# Mutating a minibinder against a Streptomyces I36 peptidase inhibitor

The target was a Streptomyces protein of peptidase inhibitor family I36.

Target sequence: MLVTAAALVMTSALATAPAQAGTVCNSGRLCLIRPGGETVNVVADSVPGCSTDGGRVFWGYEKLRNRSNRAFTVYHAGAELSRLDPGETISYNTEAVYTMCRWGF

Starting minibinder: MEFNIEIEEGDKEILFLEHSPESDLAVLVVEGEEEGEKYYFVQRWNKDLPGPLDEMAIEDLEKAKKFAEKVIKSGNQNQMPN

Structure prediction before any mutation:
Amino acid sequence: MLVTAAALVMTSALATAPAQAGTVCNSGRLCLIRPGGETVNVVADSVPGCSTDGGRVFWGYEKLRNRSNRAFTVYHAGAELSRLDPGETISYNTEAVYTMCRWGF
Amino acid sequence: MEFNIEIEEGDKEILFLEHSPESDLAVLVVEGEEEGEKYYFVQRWNKDLPGPLDEMAIEDLEKAKKFAEKVIKSGNQNQMPN
Repeated sequence: MLVTAAALVMTSALATAPAQAGTVCNSGRLCLIRPGGETVNVVADSVPGCSTDGGRVFWGYEKLRNRSNRAFTVYHAGAELSRLDPGETISYNTEAVYTMCRWGF
Repeated sequence: MEFNIEIEEGDKEILFLEHSPESDLAVLVVEGEEEGEKYYFVQRWNKDLPGPLDEMAIEDLEKAKKFAEKVIKSGNQNQMPN
């Protein structure tokens, strides 16, 4: 009878690779890290410059890890909260909304 | 709709591309490496910038494509979906 069913089960088990959440913080990136480790790699030059009126809004991240060569200023409720220099990791409140801008060109 | 997206640095192959005309957002999946390990990068692009906004590195191509579909469907948001 279905001896092939046992073989198919073995094959099906091999086909179920685990889903991979992006947890990599790449060299040269500004990394926005969610609870549980899911990581968005921001291209530093895509963040509006601090000499402009612009900024990038973010929320829901427990920390930012700056692996880029640029510094950033982070604002909360319109007030400067912190400066995130190259190589730094700073924790943030996951329930708050922040805005950041990039220093340099 | 047309996005003029140029991939620099060796012209990586685009494995997925979708555009949301309502948000001016495009989503790409490209193959690449980081520290010698192979990844598929799900990138968000905006037509006003010369490069991607952000990306997420994913090891499996089919998972990367599924995530890219999720990203484009959430085009009303300012950041990558969960």

All structures and binding outcomes here are computed predictions, with no measured affinities behind them.

## 1. F41L

Binder Phe41, in the third strand, only grazed target Asn26. Replacing it with leucine was expected to make little difference, and the starting design remained the current lead. Leu41 made no lasting target contact. Binder Glu34 also lost its contacts with target Asn26 and Ser27, and binder Glu35 its salt bridge to target Arg67, suggesting that this edge of the interface contributed little.

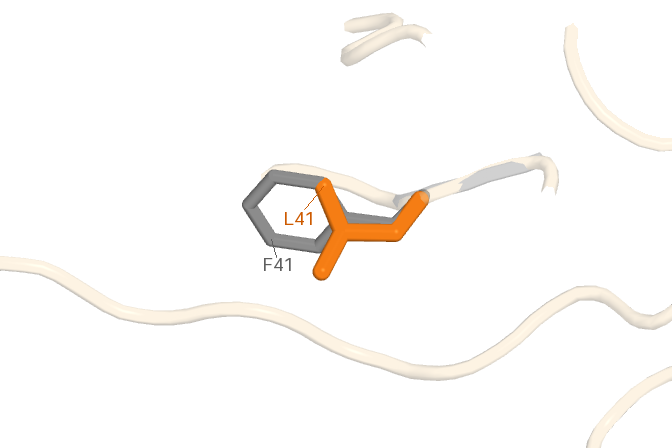
F41L with the earlier binder overlaid on the new pose and no target residue near enough to draw; close-ups show old side chains in gray, new ones in orange and target residues in blue. The close-ups each come from a single predicted structure, whose polar contacts are dashed; the description keeps to bonds found in a majority of the models.

## 2. Q79I

Gln79, in the binder's C-terminal loop, hydrogen-bonded to the backbone of target Trp59 and lay against target Trp59 and Tyr61. Isoleucine here was expected to hurt badly. The candidate could not be placed reliably on the target. Isoleucine has no polar group, so losing the amide's hydrogen bond was a plausible cause.

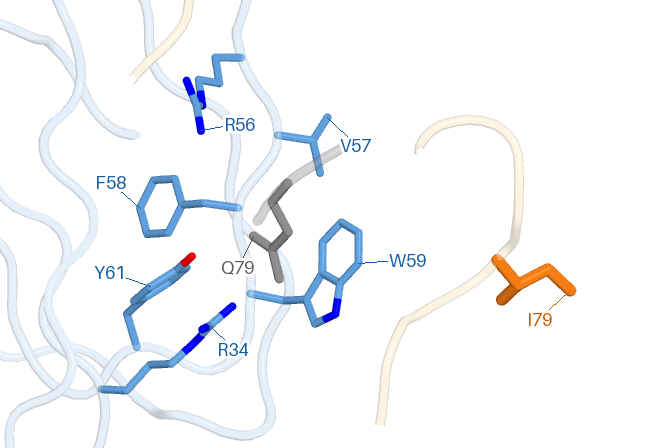
Q79I overlaid on the lead's pose, near target Trp59 and Tyr61.

## 3. E55P

Binder Glu55, in the fourth strand, formed a salt bridge with target Arg29 and a backbone-to-backbone hydrogen bond with target Asn41. The prediction was that proline would hurt severely. No dependable bound structure emerged. Proline lacks both the charge and a backbone NH, so it probably disrupted the strand pairing as well as the salt bridge.

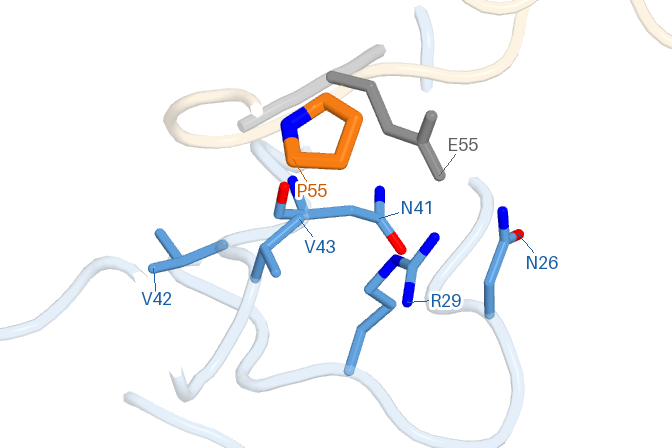
E55P overlaid on the lead's pose, near target Arg29 and Asn41.

## 4. F41I

This mutation put isoleucine in place of binder Phe41, which brushed target Asn26. It was expected to hurt, and the binding arrangement became uncertain. So faint a contact did not explain why leucine was tolerated and isoleucine was not, though branching near the backbone may have fitted poorly within the binder.

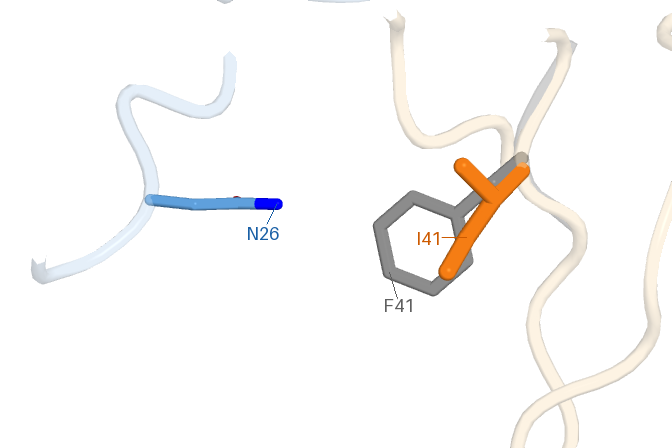
F41I overlaid on the lead's pose, near target Asn26.

## 5. Q77N

Binder Gln77, in the C-terminal loop, had no persistent contact with the target. Shortening it to asparagine was expected to help greatly, and this candidate became the current lead. Asn77 did not engage the target either, and binder Glu34 lost its hydrogen bond to the backbone of target Ser27. The contacts left the gain unexplained. Asparagine readily forms turns and may have helped position the binder residues that followed it.

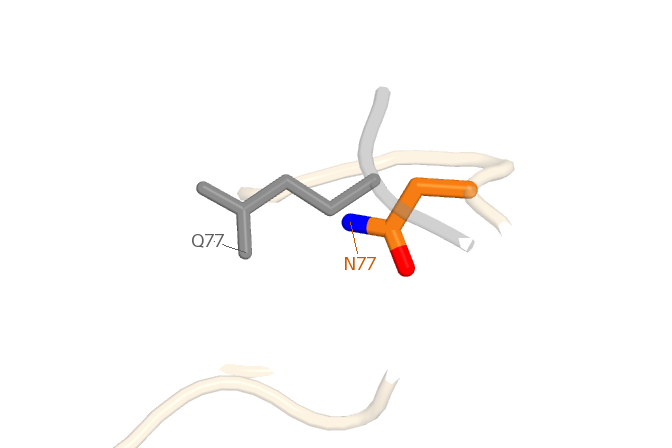
Q77N, with no target residue near enough to draw.

## 6. D11Y and N82Q

Binder Asp11 sat in a loop without regular target contact, while the terminal Asn82 rested against target Arg34. Together, the two mutations were expected to help, and both were carried forward. Tyr11 also stayed clear of the target, and Gln82 kept the contact with target Arg34. Nothing in these contacts accounted for the improvement, and neither mutation was tried alone.

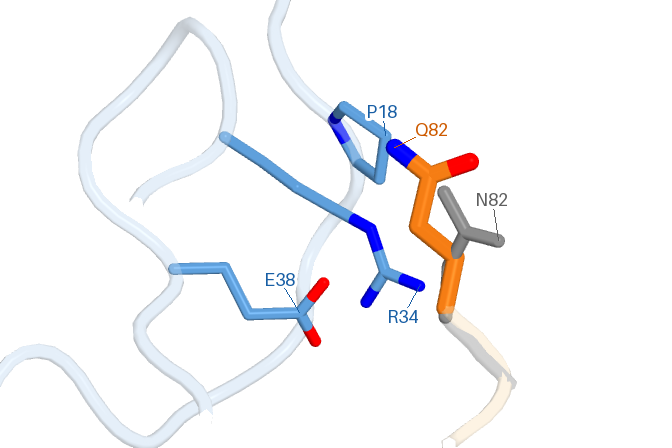
N82Q near target Pro18, Arg34 and Glu38.

## 7. E6K

Glu6, in a binder loop, made no sustained contact with the target. Reversing its charge was expected neither to help nor to hurt appreciably, so the current lead stood. Lys6 was equally uninvolved, which probably explained the tolerance.

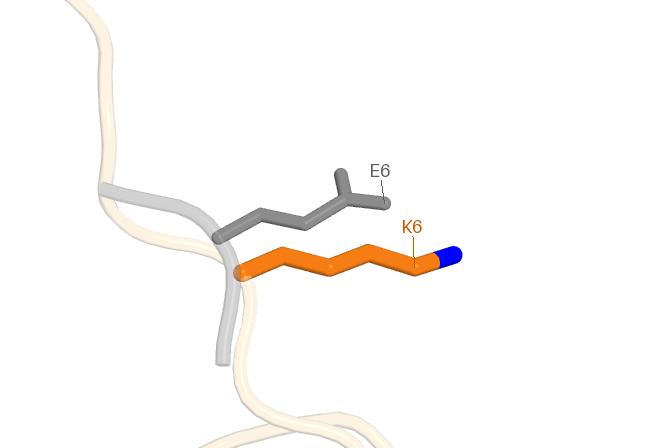
E6K, with no target residue near enough to draw.

## 8. L53Q

Binder Leu53, in the fourth strand, used its backbone to hydrogen-bond with the backbone of target Val43 and with target Ser46. A glutamine substitution was expected to hurt. Both bonds survived, while binder Glu34 and Glu35 regained their polar links to target Ser27 and Arg67, respectively. The interface therefore offered no clear explanation; perhaps leucine's hydrophobic side chain supported the strand within the binder.

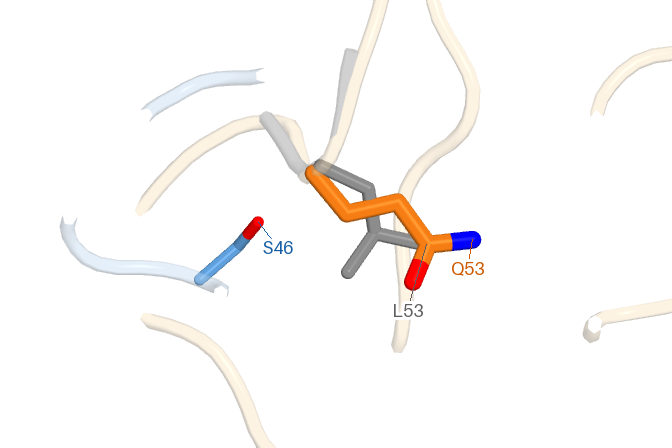
L53Q near target Ser46.

## 9. P52N and E55F

Binder Pro52, just before the fourth strand, leaned on target Val43, and binder Glu55 paired with target Arg29 and Asn41. This double mutation was expected to hurt substantially. Asn52 only skimmed target Val43 and Ser46. Phe55 kept the backbone bond and lay against target Asn26, Arg29 and Asn41, but could form no salt bridge. The lost charge, the lost proline contact or both could have been responsible.

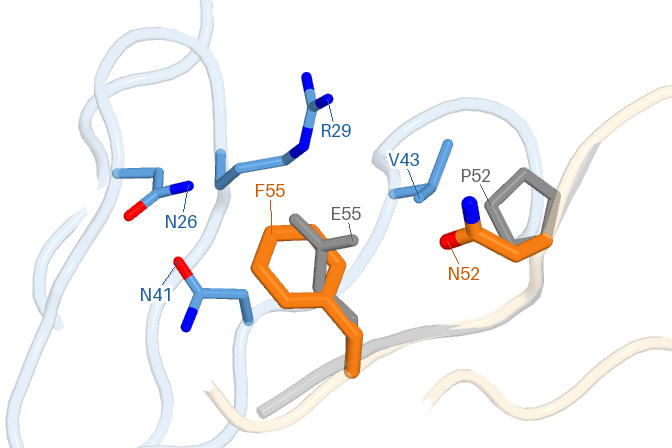
P52N and E55F near target Asn26, Arg29, Asn41 and Val43.

## 10. Q79L and M80I

In the binder's tail, Gln79 engaged target Trp59 and Tyr61, while Met80 touched target Val40 and hydrogen-bonded through its backbone to target Arg34. The pair of mutations was expected to hurt heavily. Leu79 lost hold of the target, Ile80 lay against target Arg34 and Tyr61 without the hydrogen bond, and binder Gln82 left target Arg34. New contacts elsewhere, including a salt bridge from binder Glu8 to target Arg29, did not compensate. The tail had apparently lost its polar anchors, though neither mutation could be blamed alone.

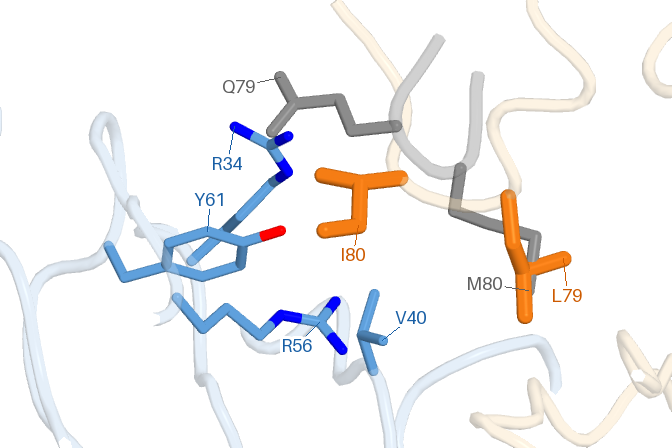
Q79L and M80I with the earlier binder overlaid on the new pose, near target Arg34, Val40 and Tyr61.

## 11. M80K

Here lysine replaced binder Met80, with its side chain on target Val40 and its backbone bonded to target Arg34. The change was expected to hurt a great deal, and no trustworthy complex was obtained. A positive charge probably suited neither the nonpolar valine nor the nearby arginine.

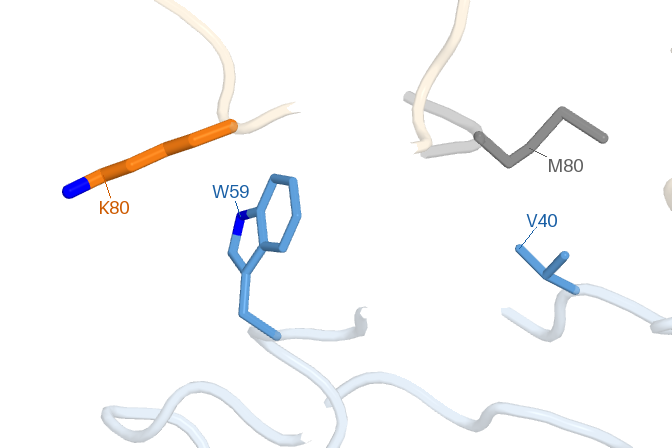
M80K overlaid on the lead's pose, near target Val40 and Trp59.

## 12. E55R

This mutation reversed the charge of binder Glu55, the salt-bridge partner of target Arg29. Arginine was expected to hurt sharply. It kept the backbone bond to target Asn41 and gained a hydrogen bond to target Asn26, but brought positive charge close to target Arg29. Several contacts shifted elsewhere. With the strand still paired, exchanging attraction for repulsion was the likeliest cause.

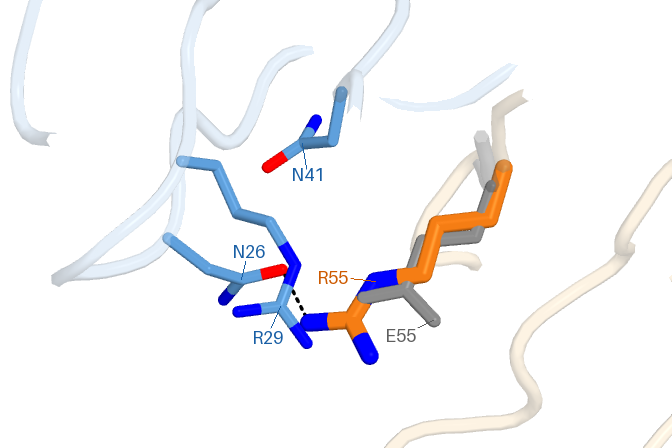
E55R near target Asn26, Arg29 and Asn41.

## 13. E55Q and Q79I

These mutations altered binder Glu55, opposite target Arg29 and Asn41, and binder Gln79, beside target Trp59 and Tyr61. In combination they were expected to hurt badly, leaving the binder's placement unresolved. Q79I alone had already done the same, so this candidate revealed little about a neutral amide at position 55.

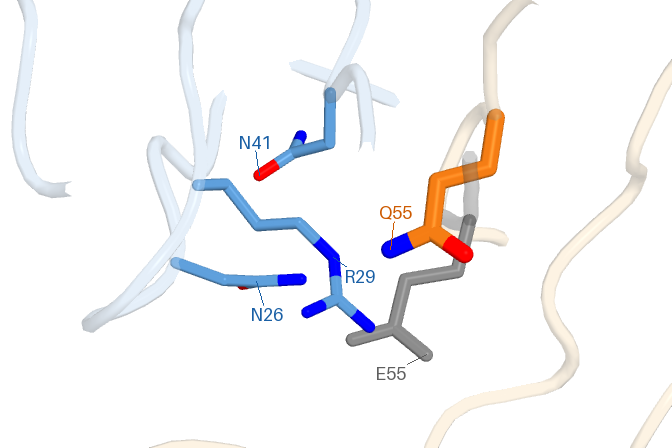
E55Q near target Asn26, Arg29 and Asn41.

## 14. G51M

Binder Gly51, in the loop before the fourth strand, had no stable target contact. Adding a methionine side chain was expected to help, and the candidate took over as the current lead. Met51 reached target Val43, Asp45 and Ser46, although binder Ala57 lost touch with target Val24. The long, flexible side chain probably covered surface that glycine had left unused.

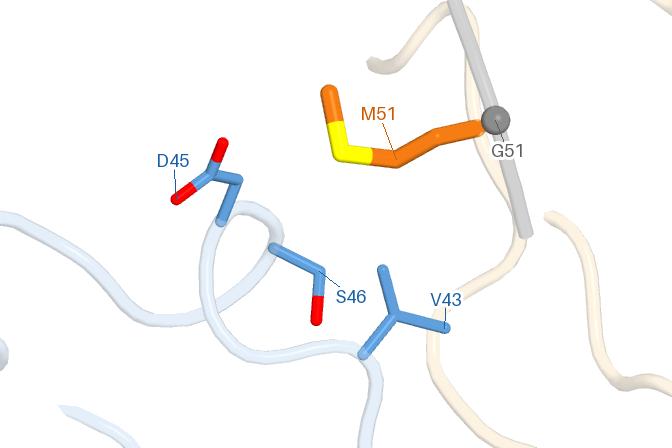
G51M near target Val43, Asp45 and Ser46.

## 15. M56Y

In the current lead, Met56 of the binder's fourth strand lay against target Gly22 and Glu38. Tyrosine in its place was expected to hurt. Tyr56 kept those contacts, added target Thr39 and Val40, and hydrogen-bonded to target Glu38. However, binder Pro81 lost its backbone bond to target Arg34, so the rigid ring may have made its local gains at the tail's expense.

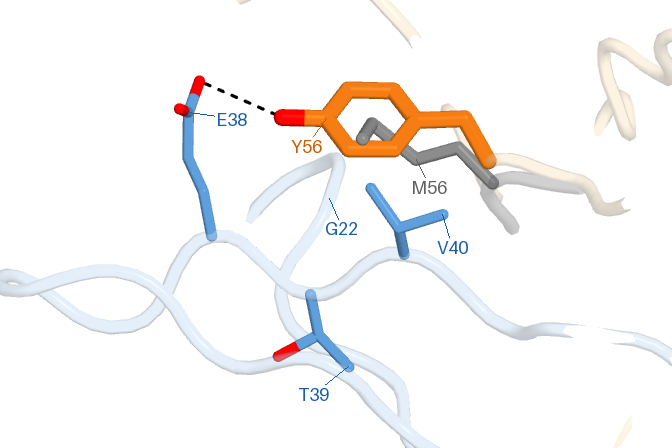
M56Y near target Gly22, Glu38, Thr39 and Val40.

## 16. M56P

Binder Met56, beside target Gly22 and Glu38, was changed to proline. This was expected to hurt considerably more than tyrosine had. The bound structure could not be modelled with confidence. Proline probably distorted the strand right next to the backbone bond between binder Glu55 and target Asn41.

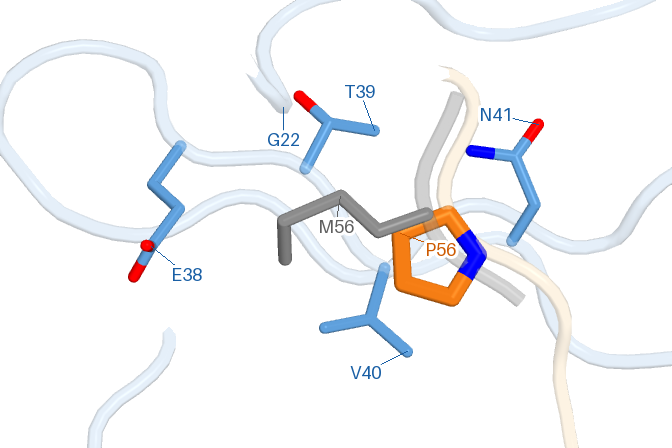
M56P overlaid on the lead's pose, near target Gly22, Glu38 and Asn41.

## The resulting design

The best design was candidate 14, carrying D11Y, G51M, Q77N and N82Q. Its interface was modelled with confidence, and it was predicted to bind far better than the starting design.

Final sequence: MEFNIEIEEGYKEILFLEHSPESDLAVLVVEGEEEGEKYYFVQRWNKDLPMPLDEMAIEDLEKAKKFAEKVIKSGNNNQMPQ

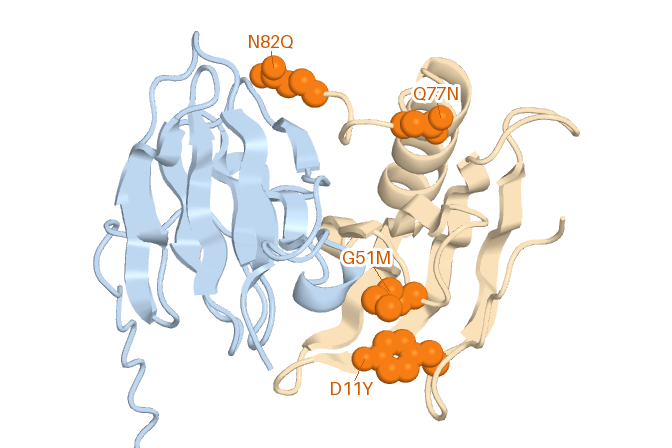
The final complex, with the target in pale blue, the binder in pale orange and side chains that differ from the start as orange spheres.

## What the target favored

The predictions favored a binder strand paired through the backbones of positions 53 and 55 with target Val43 and Asn41. Along it they preferred leucine at 53, glutamate at 55 facing target Arg29, and flexible methionine at 56. Binder Asp54 formed another salt bridge, to target Arg56, but was never varied. Just before the strand, methionine at 51 extended the interface over target Val43, Asp45 and Ser46.

The other anchor was the binder's tail, where the predictions favored glutamine at 79 for its hydrogen bond to target Trp59, and methionine at 80 against target Val40, with the backbone of 80 and 81 bonded to target Arg34. Asparagine at 77, and Tyr11 together with Gln82, were also favored, for reasons the contacts did not reveal.

The predictions argued against proline at binder positions 55 or 56, positive charge at 55 or 80, aliphatic replacements for Gln79, glutamine at 53, tyrosine at 56 and isoleucine at 41. Extra contacts did not reliably help when an existing salt bridge or hydrogen bond at either anchor was lost.